The target is a dehydrogenase from Halobacteria.

Target sequence: MTVESLAEREGWRAEDFAARVHYQGEGDRYSVEYYAPSDCILYWKVKGDGETAVPVGRETVPDPLRERVRIDLEAAGIDPAVEGRSL

Starting minibinder sequence: SIDEFLESLDVEELAKFFRFLIYYAAKLLSSVGPSSYSLSRHREFQNFILEGYRIYERLRRGEGDREVVLEEYRKAIRKLVKFVEELEEEAQ

In silico complex, binder last:
């Protein structure tokens, strides 16, 4: 399935109908969550203390992570445009 | 009432409303600030999302009594509505 295929990509972990990956930026960390049933993507910013995660808009997430997400989605057989879909 | 509203929707309309609630809740969470948001609340939100999708997938696959599973889906959506209502109060 697409979630299991996505979980085979480096850093992704699957849980039920979801897959999640963490990305370490220069100051903050980001997390991307994909939910297969409706191709829903949520972006999270992990605060510098490491104990708080807040949802953020796609535009807040650096391009290198978004490009990696698109590559990983495509490799898992998911339309890479899902990364940029406005829902 | 919310109950009457949810009863008026078919499966696909319920799924669209559920997805809207997910994004709306995420928007609210981004606005309430760090003191109101924690890893446990993040996990609670993820659990609401997963619960709703598990039930939706059962409906798609035709598993179980359709009316019973539909009511389960409405209940899961009501939980997310309550979560959203709590976030709205915190954002004020």
């Amino acid at each position: 399935m697409t979630v299991e295929s996505l979980a085979e990509r480096e850093g992704w972990r699957a849980e039920d109908f979801a897959a999640r990956v963490h990305y370490q930026g220069e100051g903050d960390r980001y997390s991307v969550e994909y939910y297969a049933p409706s191709d829903c993507i949520l972006y999270w910013k992990v605060k510098g203390d490491g104990e708080t995660a807040v949802p953020v808009g796609r535009e807040t997430v650096p391009d290198p992570l978004r490009e990696r997400v698109r590559i990983d989605l495509e490799a898992a057989g998911i339309d890479p445009a899902v990364e940029g879909r406005s829902l | 009432s919310i109950d009457e509203f949810l009863e008026s929707l078919d499966v696909e309309e319920l799924a669209k409303f559920f997805r809207f609630l997910i994004y709306y809740a995420a928007k609210l969470l981004s606005s309430v600030g760090p003191s109101s948001y924690s890893l446990s609340r993040h996990r609670e939100f993820q659990n609401f999302i997963l619960e709703g999708y598990r039930i939706y997938e059962r409906l798609r696959r035709g598993e179980g009594d359709r009316e019973v599973v539909l009511e389960e889906y409405r209940k899961a959506i009501r939980k997310l509505v309550k979560f959203v209502e709590e976030l709205e109060e915190e954002a004020q």

All structures and binding effects described here are computed predictions, not measurements.

## Design 1

The template, meaning the best design so far, is initially the starting binder. Its Tyr23 touches target Cys40, Leu42 and Leu87 and hydrogen-bonds to the Ile41 backbone, while its Tyr53 meets target Tyr35, Pro37 and Ser38. With tryptophan in place of both, which way would binding move?

Sharply downward, the prediction says. No reliable bound arrangement emerges, perhaps because one or both larger rings do not fit.

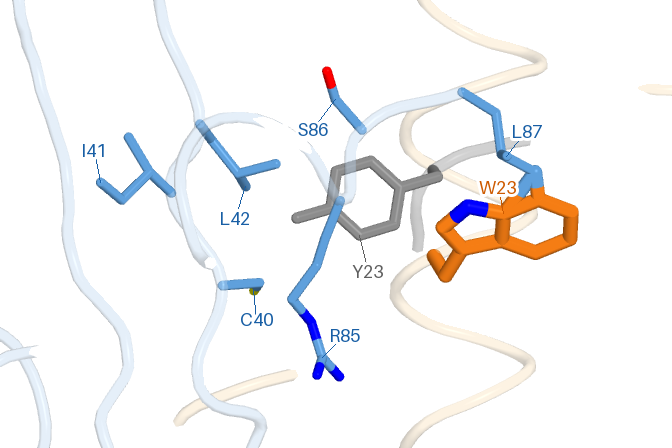
Tryptophan (orange) in place of binder Tyr23 (gray), with target residues including Cys40, Ile41 and Leu42 in blue. Only one of the repeated predictions is pictured each time, with dashes for its possible hydrogen bonds; the text goes by what most predictions agree on, which may be fewer bonds.

## Design 2

Binder Ile49 and Tyr53 both rest against target Tyr35. With methionine in place of Ile49 and arginine in place of Tyr53, does the binder hold more or less avidly?

Far less avidly, by prediction. Its placement becomes uncertain, and either substitution could be responsible.

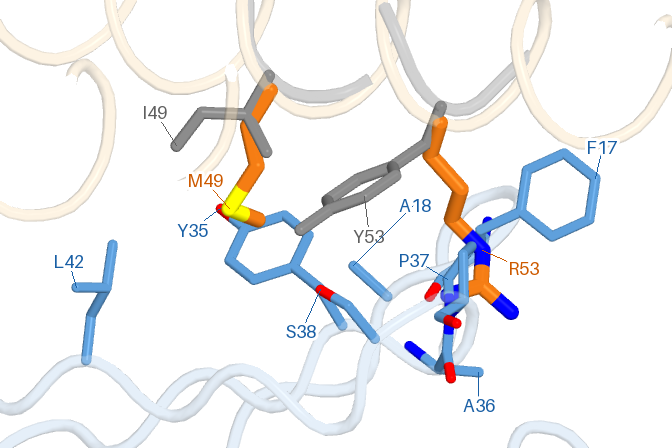
Arginine in place of Tyr53 and methionine in place of Ile49, overlaid on the template's pose near target Tyr35 and Pro37.

## Design 3

Tyr37, in the binder's loop, lies against target Trp44, Ala53 and Val54. Is lysine in place of Tyr37 a help, a hindrance or neither?

A predicted help, and this becomes the template. The lysine finds no lasting partner, but binder Ser30 gains a hydrogen bond to the target's Pro55 backbone and binder Pro34 reaches target Val54. The benefit may come from the loop resettling.

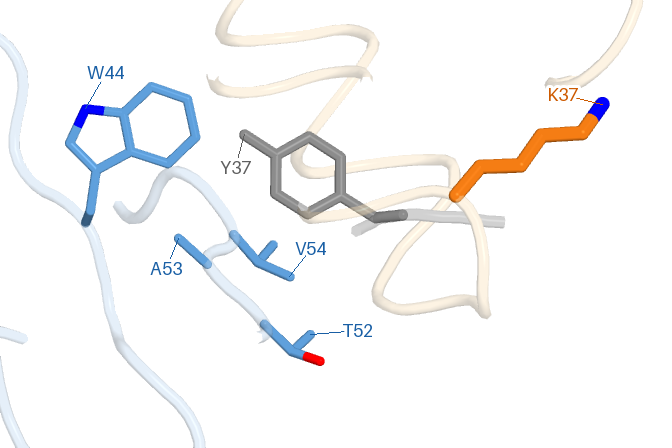
Lysine in place of Tyr37, beside target Trp44, Ala53 and Val54.

## Design 4

Ile49, on the binder's third helix, contacts target Tyr35. Does a design with leucine in place of Ile49 bind less or more avidly than the template?

Much less avidly, as modelled, with no dependable complex. The two side chains are equal in size, so shape probably matters here.

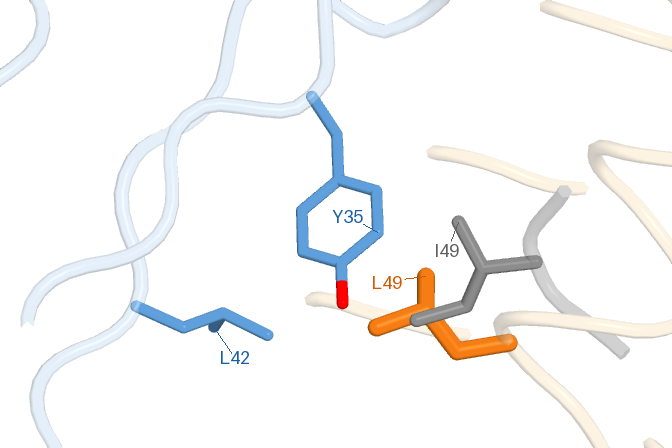
Leucine in place of Ile49, near target Tyr35 and Leu42.

## Design 5

Binder Leu29 touches target Pro55, and binder Gln46 hydrogen-bonds to target Glu33. If the template takes isoleucine in place of Leu29 and tyrosine in place of Gln46, where does binding go?

Predicted binding falls steeply, and no clear docking position remains. A bulky ring may disrupt the bond to Glu33, though the isoleucine could also contribute.

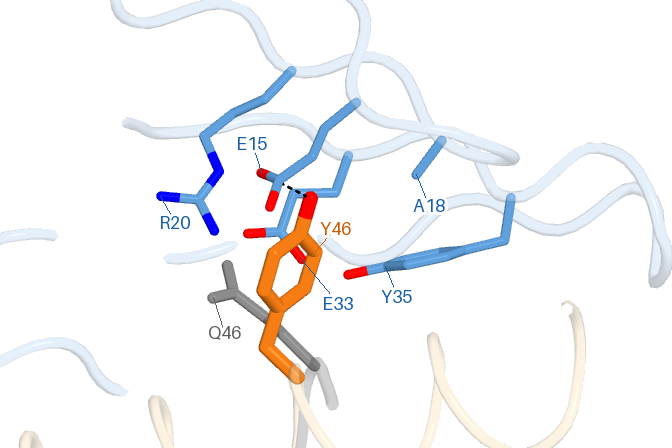
Tyrosine in place of Gln46, near target Arg20, Glu33 and Tyr35.

## Design 6

Binder Ser38 touches target Thr52, while binder Tyr53 covers target Phe17 and Tyr35 through Ser38. With tryptophan in place of both binder residues, is binding tighter or looser?

Far looser, according to the computation, which cannot place the binder reliably. Design 1 also carries Trp53, suggesting crowding there, but neither design isolates it.

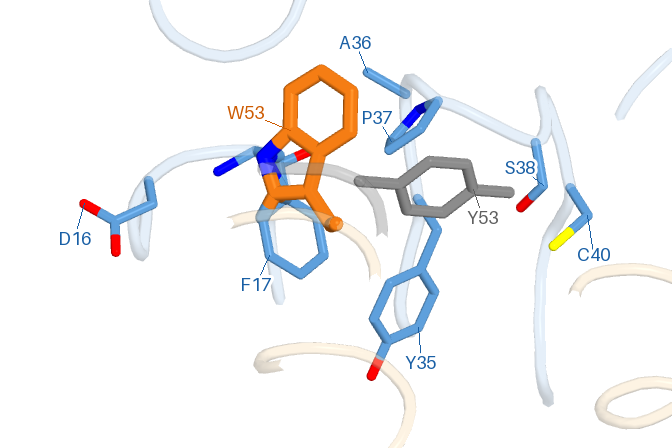
Tryptophan in place of Tyr53, beside target Phe17, Tyr35 and Pro37.

## Design 7

Binder His42 hydrogen-bonds to target Glu33 and lies against Trp44 and Ala53. What is the verdict on tyrosine in place of His42?

A hindrance to predicted binding. Tyrosine keeps those partners, but binder Leu50 and Tyr53 lose touch with target Phe17. The larger ring may nudge the third helix out of position.

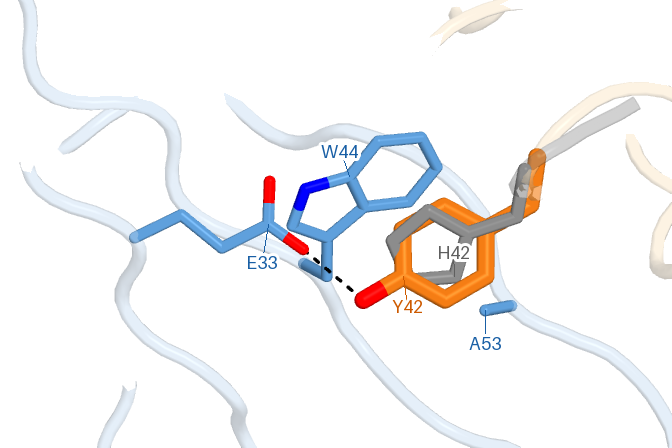
Tyrosine in place of His42, with target Glu33, Trp44 and Ala53.

## Design 8

Binder Leu29 sits on target Pro55, and binder His42 bonds to target Glu33. With tyrosine in place of Leu29 and lysine in place of His42, does the design bind less or more avidly?

About equally avidly, by prediction, so the template stays. Tyr29 adds contact with target Trp44 and Lys42 forms a salt bridge with Glu33. Losses elsewhere, including binder Ser30's hydrogen bond, may offset these gains.

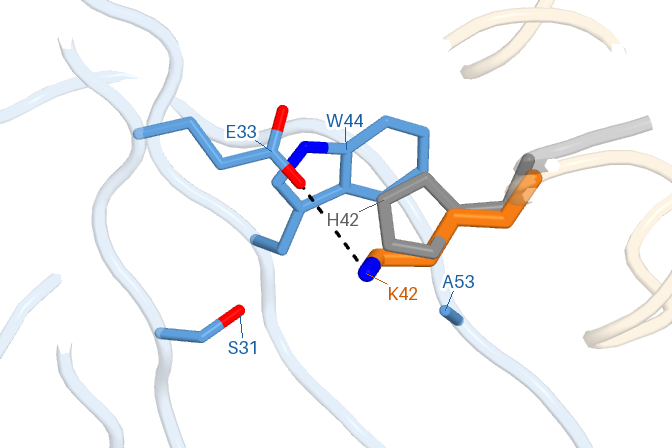
Lysine in place of His42, near target Glu33, Trp44 and Ala53.

## Design 9

Binder Lys37 has no stable partner, while binder Tyr53 spreads over the target loop around Pro37 and hydrogen-bonds to its Ser38. Given tyrosine in place of Lys37 and aspartate in place of Tyr53, which way would binding move?

Strongly upward in the prediction, and both substitutions enter the template. Tyr37 again touches target Ala53 and Val54, while Asp53 hydrogen-bonds to both the backbone and side chain of target Ser38.

Only Asp53 now distinguishes this design from the start, so it earns the credit for the gain over that sequence. A short carboxylate probably suits this loop's hydrogen-bond donors better than a large ring does.

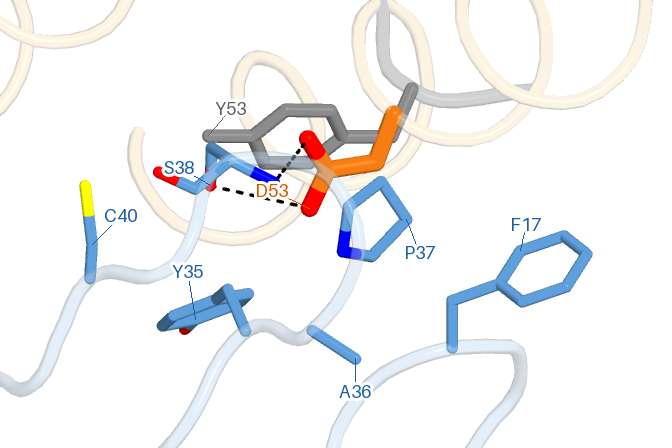
Aspartate in place of Tyr53, beside target Tyr35, Pro37 and Ser38.

## Design 10

The binder's own Ser38 only grazes target Glu51. With proline in place of Ser38, does the binder hold more or less avidly?

Apparently neither: predicted binding is about level, and serine stays. Proline merely brushes target Glu51 and Thr52, so little seems to depend on this side chain.

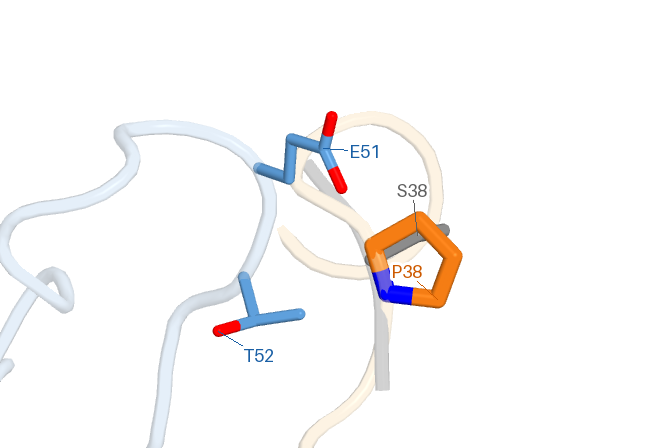
Proline in place of binder Ser38, near target Glu51 and Thr52.

## Design 11

Binder Arg19 hydrogen-bonds to the target's Ser38 backbone and touches Cys40, close to the positive Arg85. Binder Gln46 bonds to target Glu33. Do glutamate in place of Arg19 and asparagine in place of Gln46 help or hinder?

They greatly hinder modelled binding, leaving no trustworthy complex. Although glutamate should complement Arg85, the shorter side chains may forfeit the original hydrogen bonds.

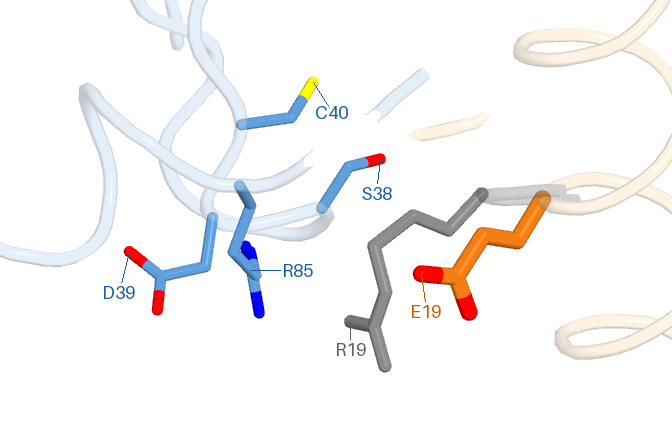
Glutamate in place of Arg19, near target Ser38, Asp39 and Arg85.

## Design 12

Binder Pro34 touches target Lys47, and binder Arg19 bonds to the target's Ser38 backbone. Is binding weaker or stronger with phenylalanine in place of Arg19 and isoleucine in place of Pro34?

Much weaker, by prediction, with the binder's position unresolved. Phenylalanine cannot supply arginine's hydrogen bond, and removing proline may loosen the loop. Either could explain the drop.

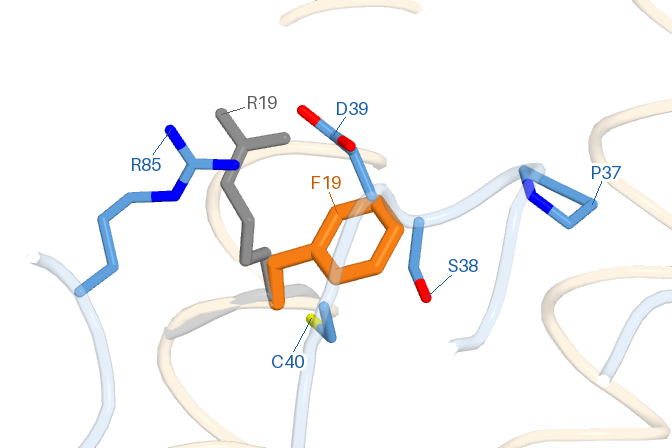
Phenylalanine in place of Arg19, overlaid on the template's pose near target Ser38, Cys40 and Arg85.

## Design 13

Binder His42 contacts target Glu33, Trp44 and Ala53, and binder Leu50 touches target Tyr35. With isoleucine in place of His42 and glutamate in place of Leu50, where would binding go?

Probably nowhere: the prediction stays roughly flat, and the template is kept. Ile42 retains only Trp44. Glu50 forms a salt bridge with target Arg20 but approaches the negative Glu15, which loses its bridge to binder Arg43. Gains and losses may cancel.

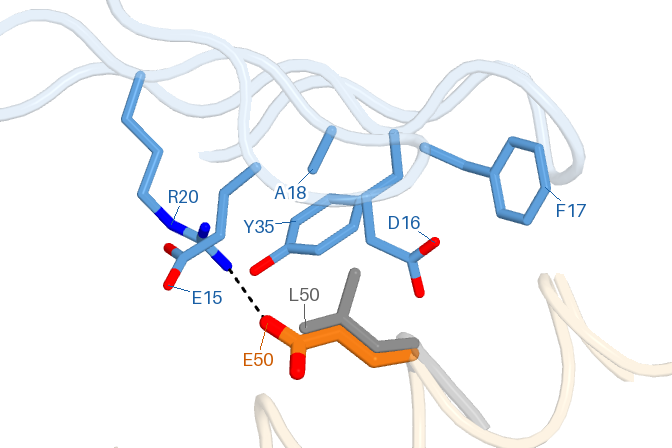
Glutamate in place of Leu50, near target Glu15, Arg20 and Tyr35.

## Design 14

Binder Tyr23 now lies against target Cys40, Leu42, Arg85 and Ser86, and binder Ile49 against target Tyr35. With asparagine in place of Tyr23 and methionine in place of Ile49, does the binder hold more or less avidly?

Far less avidly, as computed. Asn23 reaches only target Leu87, while Met49 still meets Tyr35. Lost aromatic packing is a plausible cause, but Design 4 shows that position 49 is sensitive too.

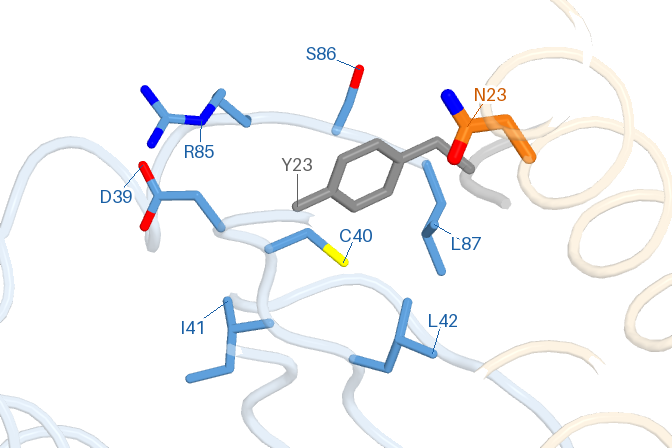
Asparagine in place of Tyr23, near target Cys40, Leu42 and Leu87.

## Design 15

Binder Leu39 touches target Gly50, Glu51 and Ala53. Is serine in place of Leu39 a help, a hindrance or neither?

Neither, really, in the prediction, so leucine stays. Serine keeps the backbone-to-backbone hydrogen bond with Glu51, which may matter more than side-chain bulk.

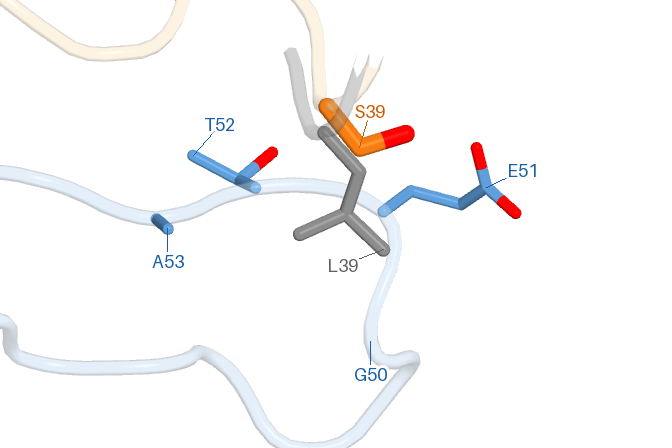
Serine in place of Leu39, beside target Gly50, Glu51 and Ala53.

## Design 16

Binder Leu29 meets target Pro55, while binder His42 meets target Glu33, Trp44 and Ala53. With methionine in place of Leu29 and isoleucine in place of His42, does the design bind less or more avidly than the template?

More avidly, by prediction, and both are carried forward. Met29 spans Pro55 and Trp44, while Ile42 gives up the Glu33 bond but covers Trp44 and Ala53. Together they may enclose the tryptophan in a better hydrophobic patch, though neither is tested alone.

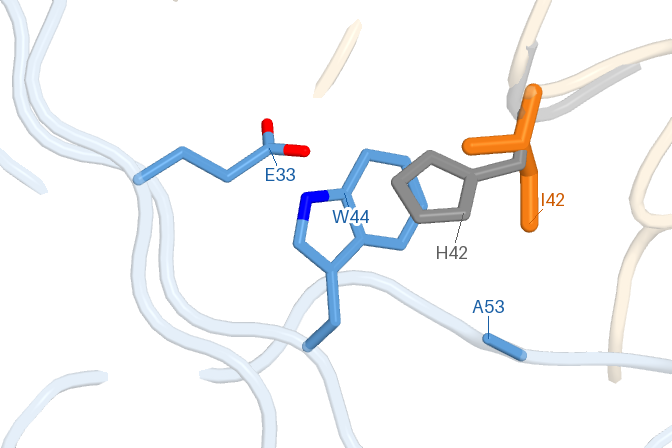
Isoleucine in place of His42, with target Glu33, Trp44 and Ala53.

## Design 17

Binder Tyr23 hydrogen-bonds to the target's Ile41 backbone, and binder Ser30 touches target Pro55. If the template acquires phenylalanine in place of Tyr23 and alanine in place of Ser30, how would binding move?

Hardly at all, as modelled, and the template stands. Phe23 loses the hydrogen bond but still contacts target Cys40, Leu42 and Arg85, and Ala30 stays on Pro55. Both hydroxyl groups seem dispensable.

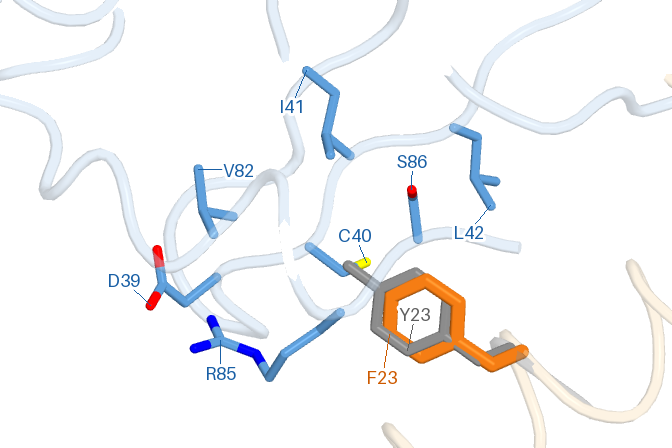
Phenylalanine in place of Tyr23, near target Cys40, Ile41, Leu42 and Arg85.

## Design 18

Binder Gln46 bonds to target Glu33, and binder Arg54 touches target Phe17 and forms a salt bridge with Asp16. With tryptophan in place of Gln46 and isoleucine in place of Arg54, is binding tighter or looser?

Looser, the prediction suggests, so neither is kept. Trp46 spreads over target Glu15, Arg20, Glu33 and Tyr35, and Ile54 still touches Asp16 and Phe17. However, the Glu33 hydrogen bond, the Asp16 bridge and binder Arg43's bridge to Glu15 all disappear, probably outweighing the added packing.

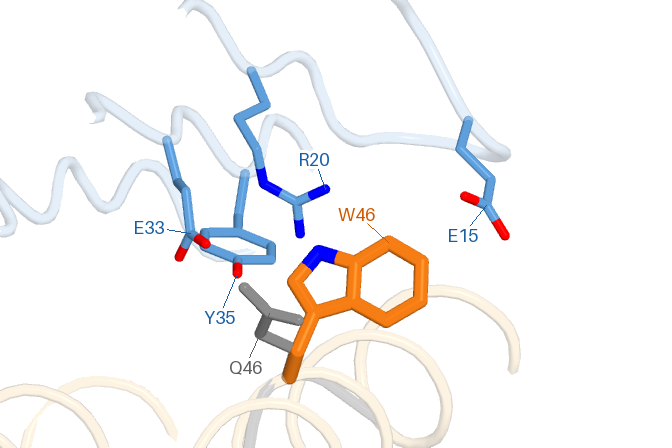
Tryptophan in place of Gln46, among target Glu15, Arg20, Glu33 and Tyr35.

## What this target wants

Design 16 is the best overall, with predicted binding far better than the start's. It carries methionine in place of Leu29, isoleucine in place of His42 and aspartate in place of Tyr53.

Final sequence: SIDEFLESLDVEELAKFFRFLIYYAAKLMSSVGPSSYSLSRIREFQNFILEGDRIYERLRRGEGDREVVLEEYRKAIRKLVKFVEELEEEAQ

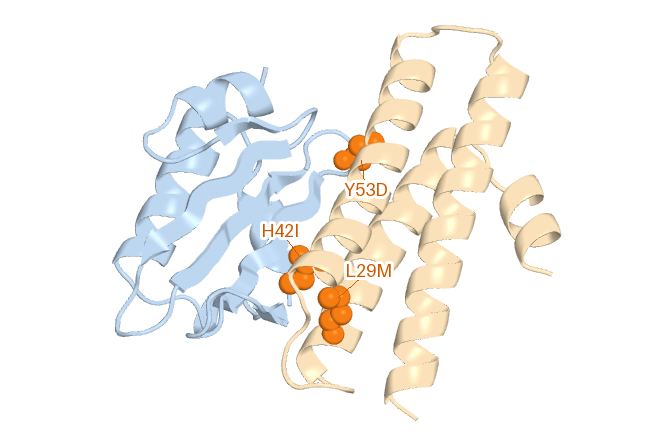
The whole final complex, with the target pale blue, the binder pale orange and side chains that differ from the start as orange spheres.

The predictions favor a hydrophobic center laid across the target's strands by the binder's second and third helices. Binder Met29, Ile42 and Phe45 surround target Trp44, while binder Ile22 and a tyrosine or phenylalanine at 23 cover target Cys40 and Leu42. Against target Tyr35, binder position 49 prefers isoleucine even over leucine.

Around that center, they favor well-placed polar groups, most clearly aspartate at binder position 53 facing target Ser38. Binder Arg19, Gln46 and Arg54, which pair with target Ser38, Glu33 and Asp16 respectively, also look worth keeping, although the evidence comes from paired substitutions. There is more freedom at binder positions 38 and 39, which accept proline and serine respectively.

The predictions disfavor leucine at binder position 49 and tyrosine at 42. Less directly, they argue against tryptophan or arginine at 53, tryptophan or asparagine at 23, and large rings at 46, where extra packing seems a poor exchange for polar bonds.